# Mutating a nanobody against FagA

The target is the FagA protein from Colwellia.

Target sequence: MYDNENHLQWGLCVIFTYFEIQTTAINSVRQKVRYAEDEDNPQLLSFWLMAEQTLFTASDINVSEDARWQLYQGQFRLLLDAICDNLLSEHWRQLCLDNIYRPLTDLNRISQCEASKKRLRHLWLELNITSQYFHC

Starting nanobody, numbered sequentially along the chain: QVQLVESGGGLVQAGGSLRLSCAASGFTISNMDGYWYRQAPGKEREWVAAIFVMMDDTEYADSVKGRFTISRDNAKNTVYLQMNSLKPEDTAVYYCYVFKRRSYWGQGTQVTVSA

All structures and binding changes described here were predicted by a computational model, not measured.

Trial 1. M54T was predicted to impair binding severely. In CDR2, the methionine had lain against the target's L104, T105, N108 and W124. With threonine there was no reliable pose to inspect, but a short, polar side chain probably could not cover the same surface.

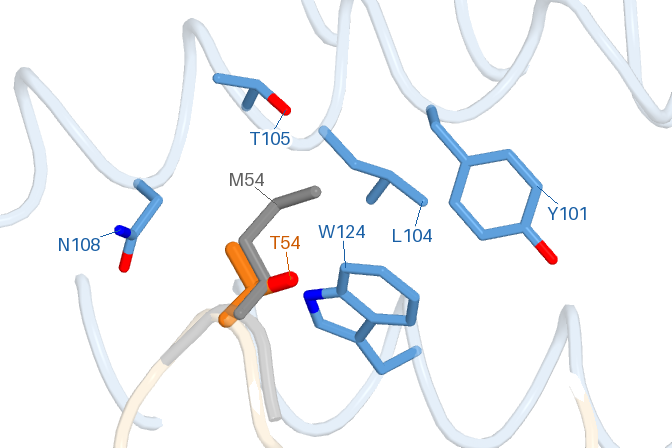
M54T near target Y101, L104, T105, N108 and W124, with the old side chain gray, the new one orange and target residues blue. Throughout, dashed lines are the polar contacts of just the one model drawn; a bond that most other predictions lack is treated as absent in the text.

Trial 2. F52P was expected to reduce affinity sharply. This CDR2 phenylalanine had rested on target R121, W124 and L125, and the mutant could not be placed with confidence. Proline removed a broad hydrophobic face and restricted the backbone, and either could have been responsible.

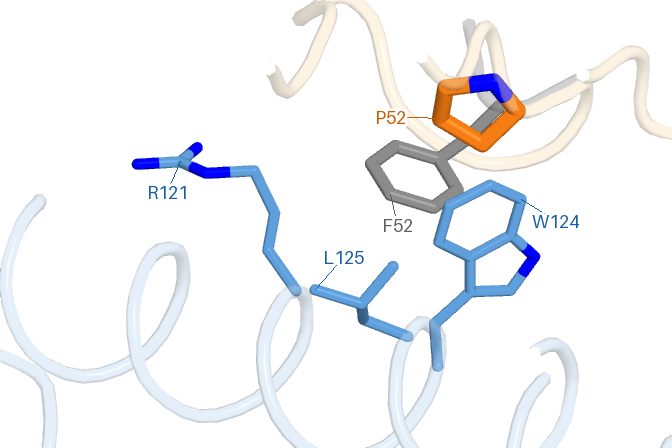
F52P with target R121, W124 and L125.

Trial 3. F99V, in CDR3, was predicted to be harmful. The ring had packed against target L97, L127 and S131, whereas valine only grazed target Y101 and N128, apparently too short to reach the leucines. Binder D33, Y37 and M54 each lost a contact too.

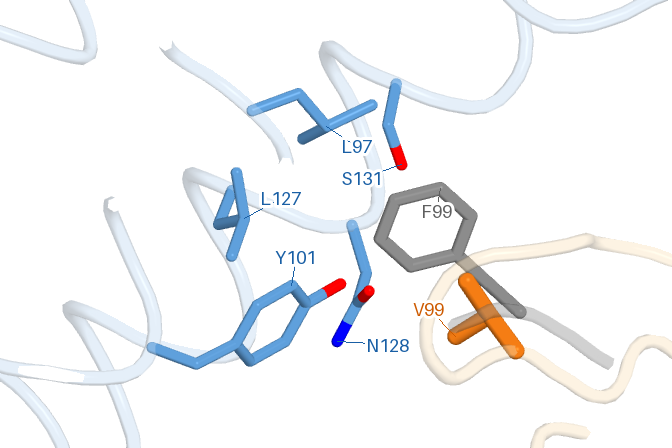
F99V with target L97, Y101, L127, N128 and S131.

Trial 4. Y97W brought a large drop in expected affinity. The CDR3 tyrosine had leaned on target N128 and Q132 while hydrogen-bonding to S131. No dependable pose emerged with tryptophan, which lacks the hydroxyl and may have been too bulky.

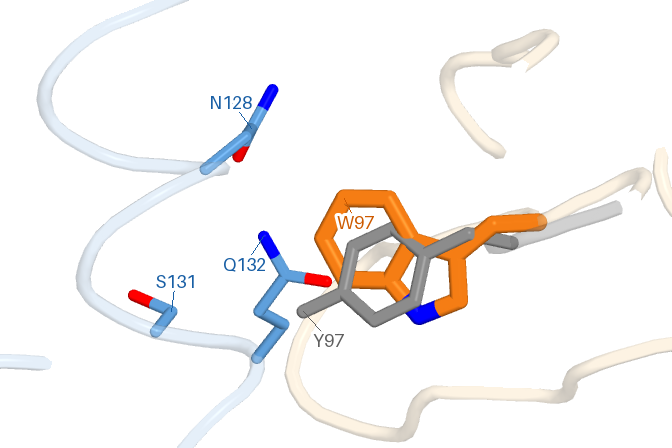
Y97W with target N128, S131 and Q132.

Trial 5. E59R+R101E was predicted to be very harmful and left the pose uncertain. Binder E59 in CDR2 had formed a salt bridge with target R121, and binder R101 in CDR3 another with target D98. Both reversals would bring like charges together, though their separate costs could not be told apart.

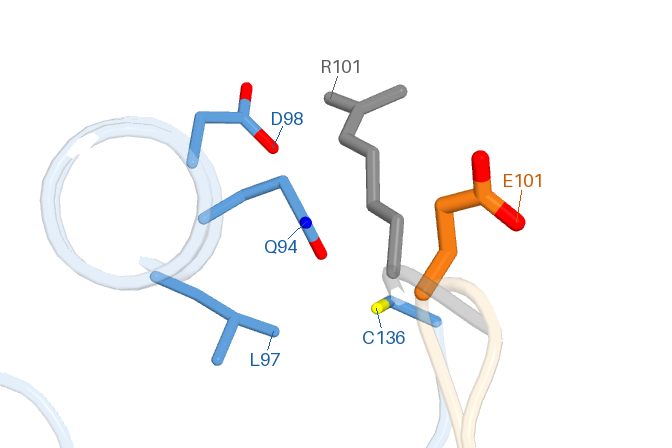
R101E, laid onto the baseline's pose, with target Q94, L97, D98 and C136.

Trial 6. Y97F was predicted to impair binding. The ring still met target N128 and Q132, but the hydrogen bond to S131 disappeared, and binder D33, M54 and R101 each gave up a contact. Since only the hydroxyl had been removed, that group appeared to matter.

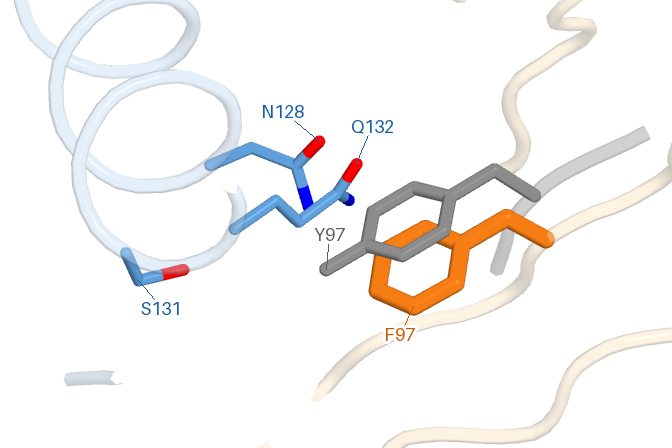
Y97F with target N128, S131 and Q132.

Trial 7. M55P was expected to reduce affinity greatly. The CDR2 methionine had stretched across target K117, L120, R121 and W124. The proline variant had no trustworthy pose, perhaps because it offered less hydrophobic reach or distorted the loop.

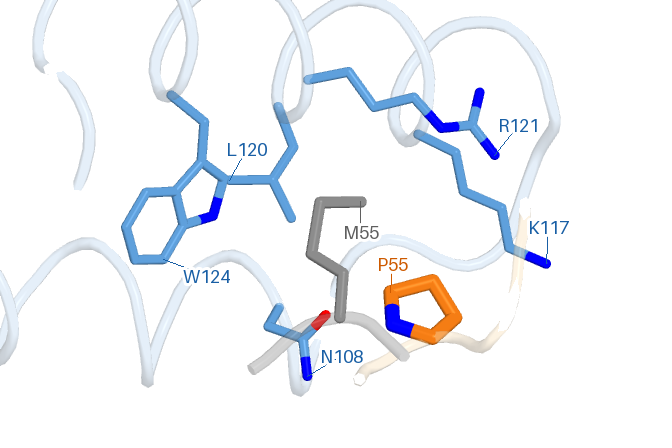
M55P with target N108, K117, L120, R121 and W124.

Trial 8. T58P was also predicted to impair binding badly, with no well-defined complex. The threonine had only brushed target R121, so lost contacts hardly explained this. Proline may have disturbed the CDR2 backbone between D57 and E59, which both paired with that arginine.

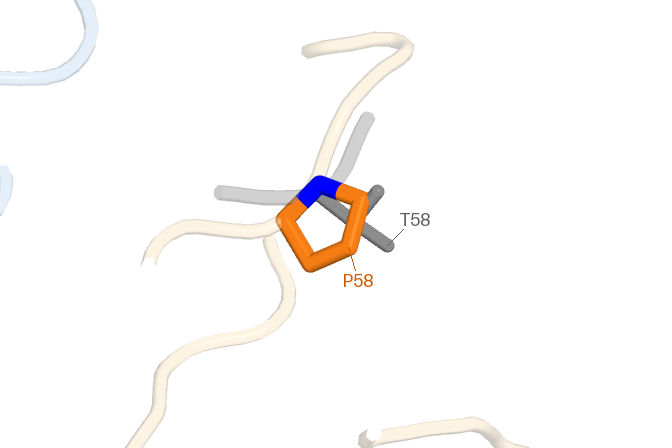
Close-up of T58P, with no target residue near enough to be drawn.

Trial 9. E59A was predicted to be harmless but no improvement, and was not kept. Alanine still touched target R121 without the salt bridge. That bridge seemed dispensable here, possibly because binder D57 could pair with the same arginine.

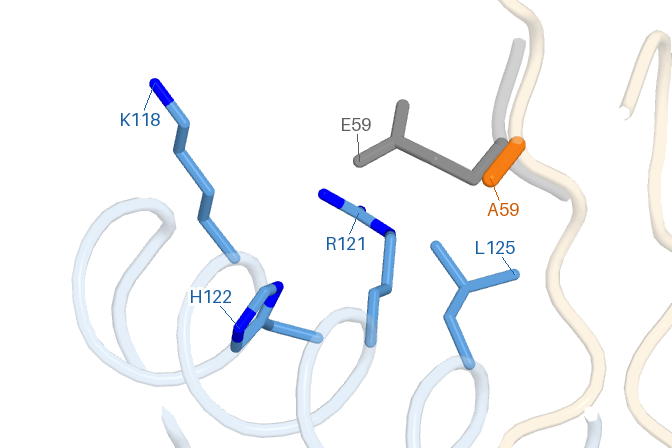
E59A with target K118, R121, H122 and L125.

Trial 10. S103N left expected affinity about unchanged, so the starting design remained the baseline. The CDR3 serine had made only glancing contact with target S131 and H135. Asparagine hydrogen-bonded to the S131 backbone, and binder F99 reached target F134, but these additions brought no clear benefit.

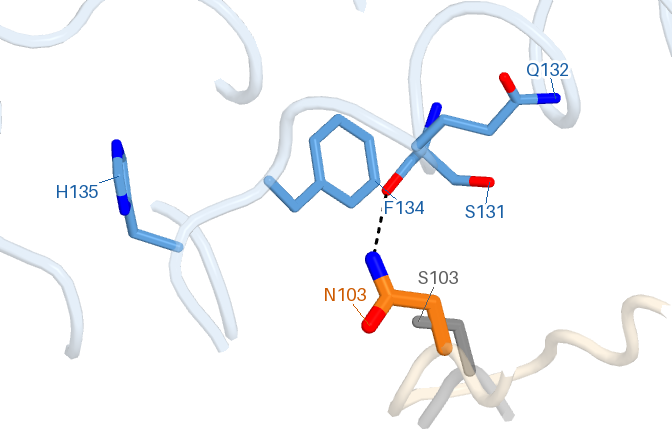
S103N with target S131, Q132, F134 and H135.

Trial 11. M55I was predicted to improve binding and became the baseline. Isoleucine kept target L120 and W124, let go of K117 and R121, and picked up N108. Binder D33 and E59 gained hydrogen bonds to target W124 and H122, respectively, and binder F99 reached F134. Binder M54 lost L104, T105 and N108, so those particular contacts were apparently not essential. A compact, branched hydrophobe may have let the nanobody seat better.

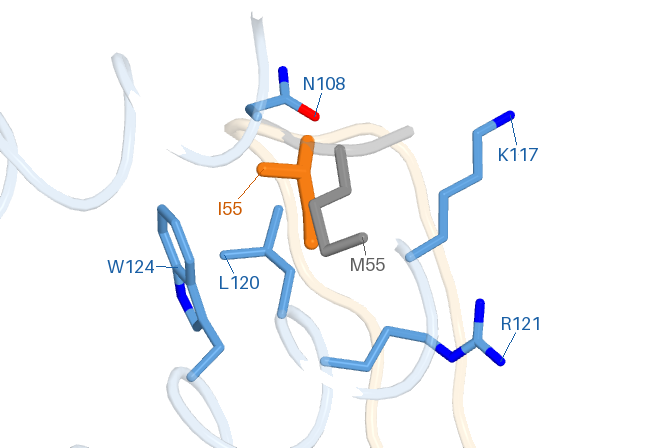
M55I with target N108, K117, L120, R121 and W124.

Trial 12. F99Y was predicted to be strongly harmful. In the new baseline the phenylalanine sat against target L97, S131 and F134, and adding a hydroxyl left no convincing pose. This largely nonpolar site probably had neither room nor a suitable partner for it.

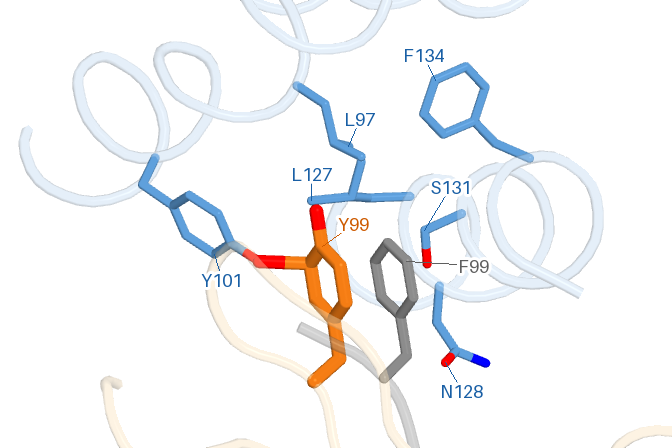
F99Y with target L97, Y101, L127, N128, S131 and F134.

Trial 13. K100R+R102N, both in CDR3, was expected to enhance affinity, and the pair was carried forward. Like lysine, R100 packed on target Y101 and made a backbone hydrogen bond with it. Position 102 had no persistent target contact before or after. The contacts therefore did not explain the gain, and neither mutation could be credited alone.

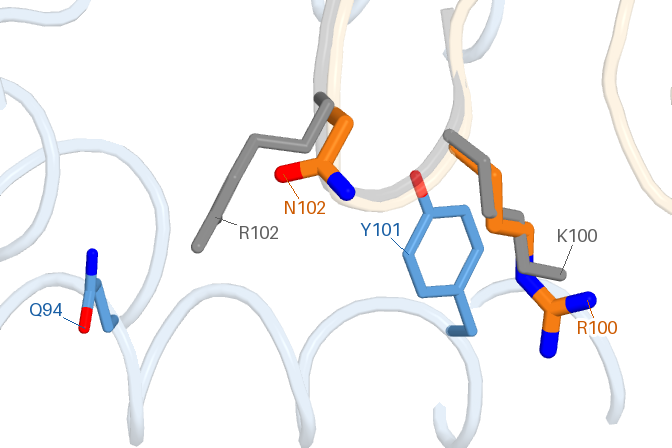
K100R+R102N with target Q94 and Y101.

Trial 14. T58W+F99V was predicted to impair binding heavily. Tryptophan, like threonine, scarcely met target R121. Valine gave up the ring's packing on target L97, S131 and F134 for faint contact with N128 and S131. That echoed trial 3, but the baseline had changed, so the share due to T58W was unclear.

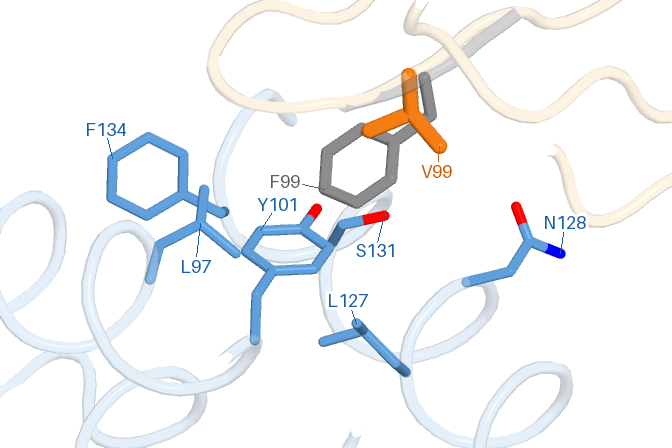
F99V with target L97, Y101, L127, N128, S131 and F134.

Trial 15. Y35L, in CDR1, was expected to enhance affinity greatly and joined the baseline. Tyrosine had touched target L125 and N128, while leucine touched only N128. Binder D33 moved its hydrogen bond from W124 to N128 and packed there as binder Y37 and Y97 lost their contacts with that asparagine. Framework W47 gained target I129. The smaller side chain may have relieved crowding and let its neighbors fit the target helix better.

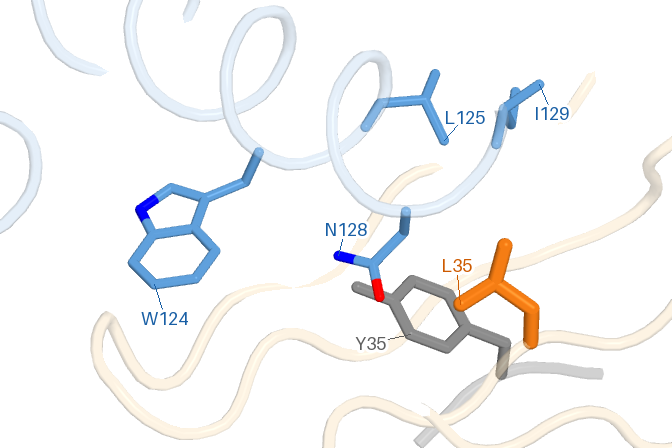
Y35L with target W124, L125, N128 and I129.

Trial 16. F99L was predicted to impair binding. Phenylalanine had contacted target L97, L127, S131 and F134, but leucine reached only N128 and S131. With all the hydrophobic partners lost, the site seemed to need the ring's length and flat shape as well as its nonpolar character.

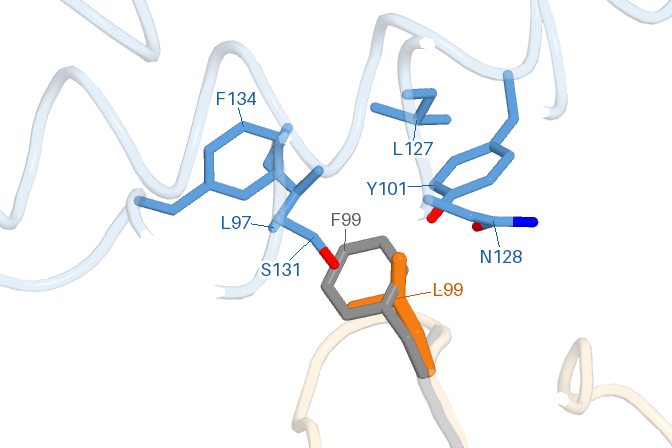
F99L with target L97, Y101, L127, N128, S131 and F134.

Trial 17. Y97L was expected to reduce affinity. Leucine stayed against target Q132 but could not replace the tyrosine's hydrogen bonds to S131 and to the backbone of S131 and Q132. Binder Y37 and F99 gained contacts with Q132 and N128, respectively, while F99 lost F134 and binder E59 lost its salt bridge. As with Y97F, the missing hydroxyl was a likely cause.

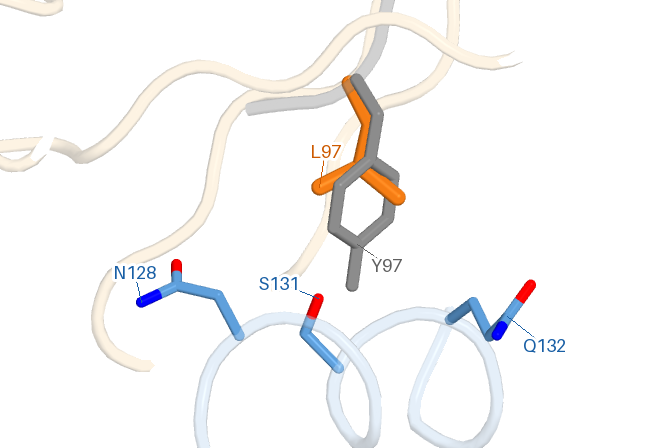
Y97L with target N128, S131 and Q132.

The best design was the baseline from trial 15, carrying Y35L+M55I+K100R+R102N. It had a confidently modelled interface and was predicted to bind far better than the starting nanobody.

Final sequence: QVQLVESGGGLVQAGGSLRLSCAASGFTISNMDGLWYRQAPGKEREWVAAIFVMIDDTEYADSVKGRFTISRDNAKNTVYLQMNSLKPEDTAVYYCYVFRRNSYWGQGTQVTVSA

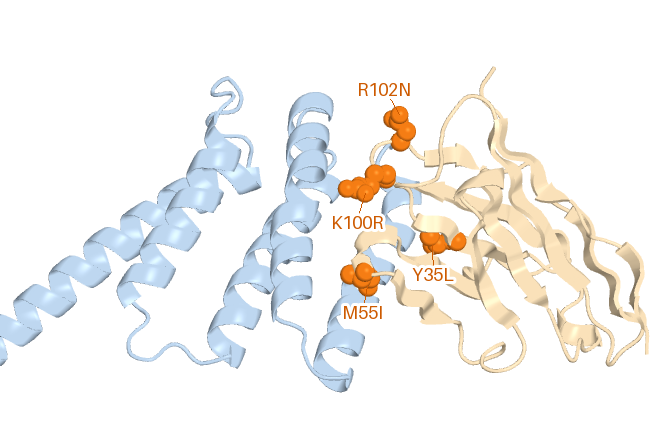
The final complex, with the target pale blue, the binder pale orange and side chains that differ from the start as orange spheres.

On this mostly helical face of FagA, the predictions favored hydrophobic packing from CDR2: F52 against target R121, W124 and L125, M54 against target Y101 and W124, and isoleucine at 55 against target N108, L120, R121 and W124. In CDR3 they favored two distinct aromatics, phenylalanine at 99 for the patch of target L97, L127 and F134, and tyrosine at 97 for hydrogen bonding around target S131 and Q132. Leucine was preferred to tyrosine at binder position 35, beside target N128, where binder D33 supplied a hydrogen bond.

Charge complementarity came from binder D57 and E59 facing target R121 and binder R101 facing target D98, although the E59 bridge appeared optional in the starting design. R100 and N102 were favored as a pair. The predictions argued against proline at binder positions 52, 55 or 58, threonine at 54, reversing the charges at 59 and 101 together, and every replacement tried at 97 and 99, even those differing by a single hydroxyl.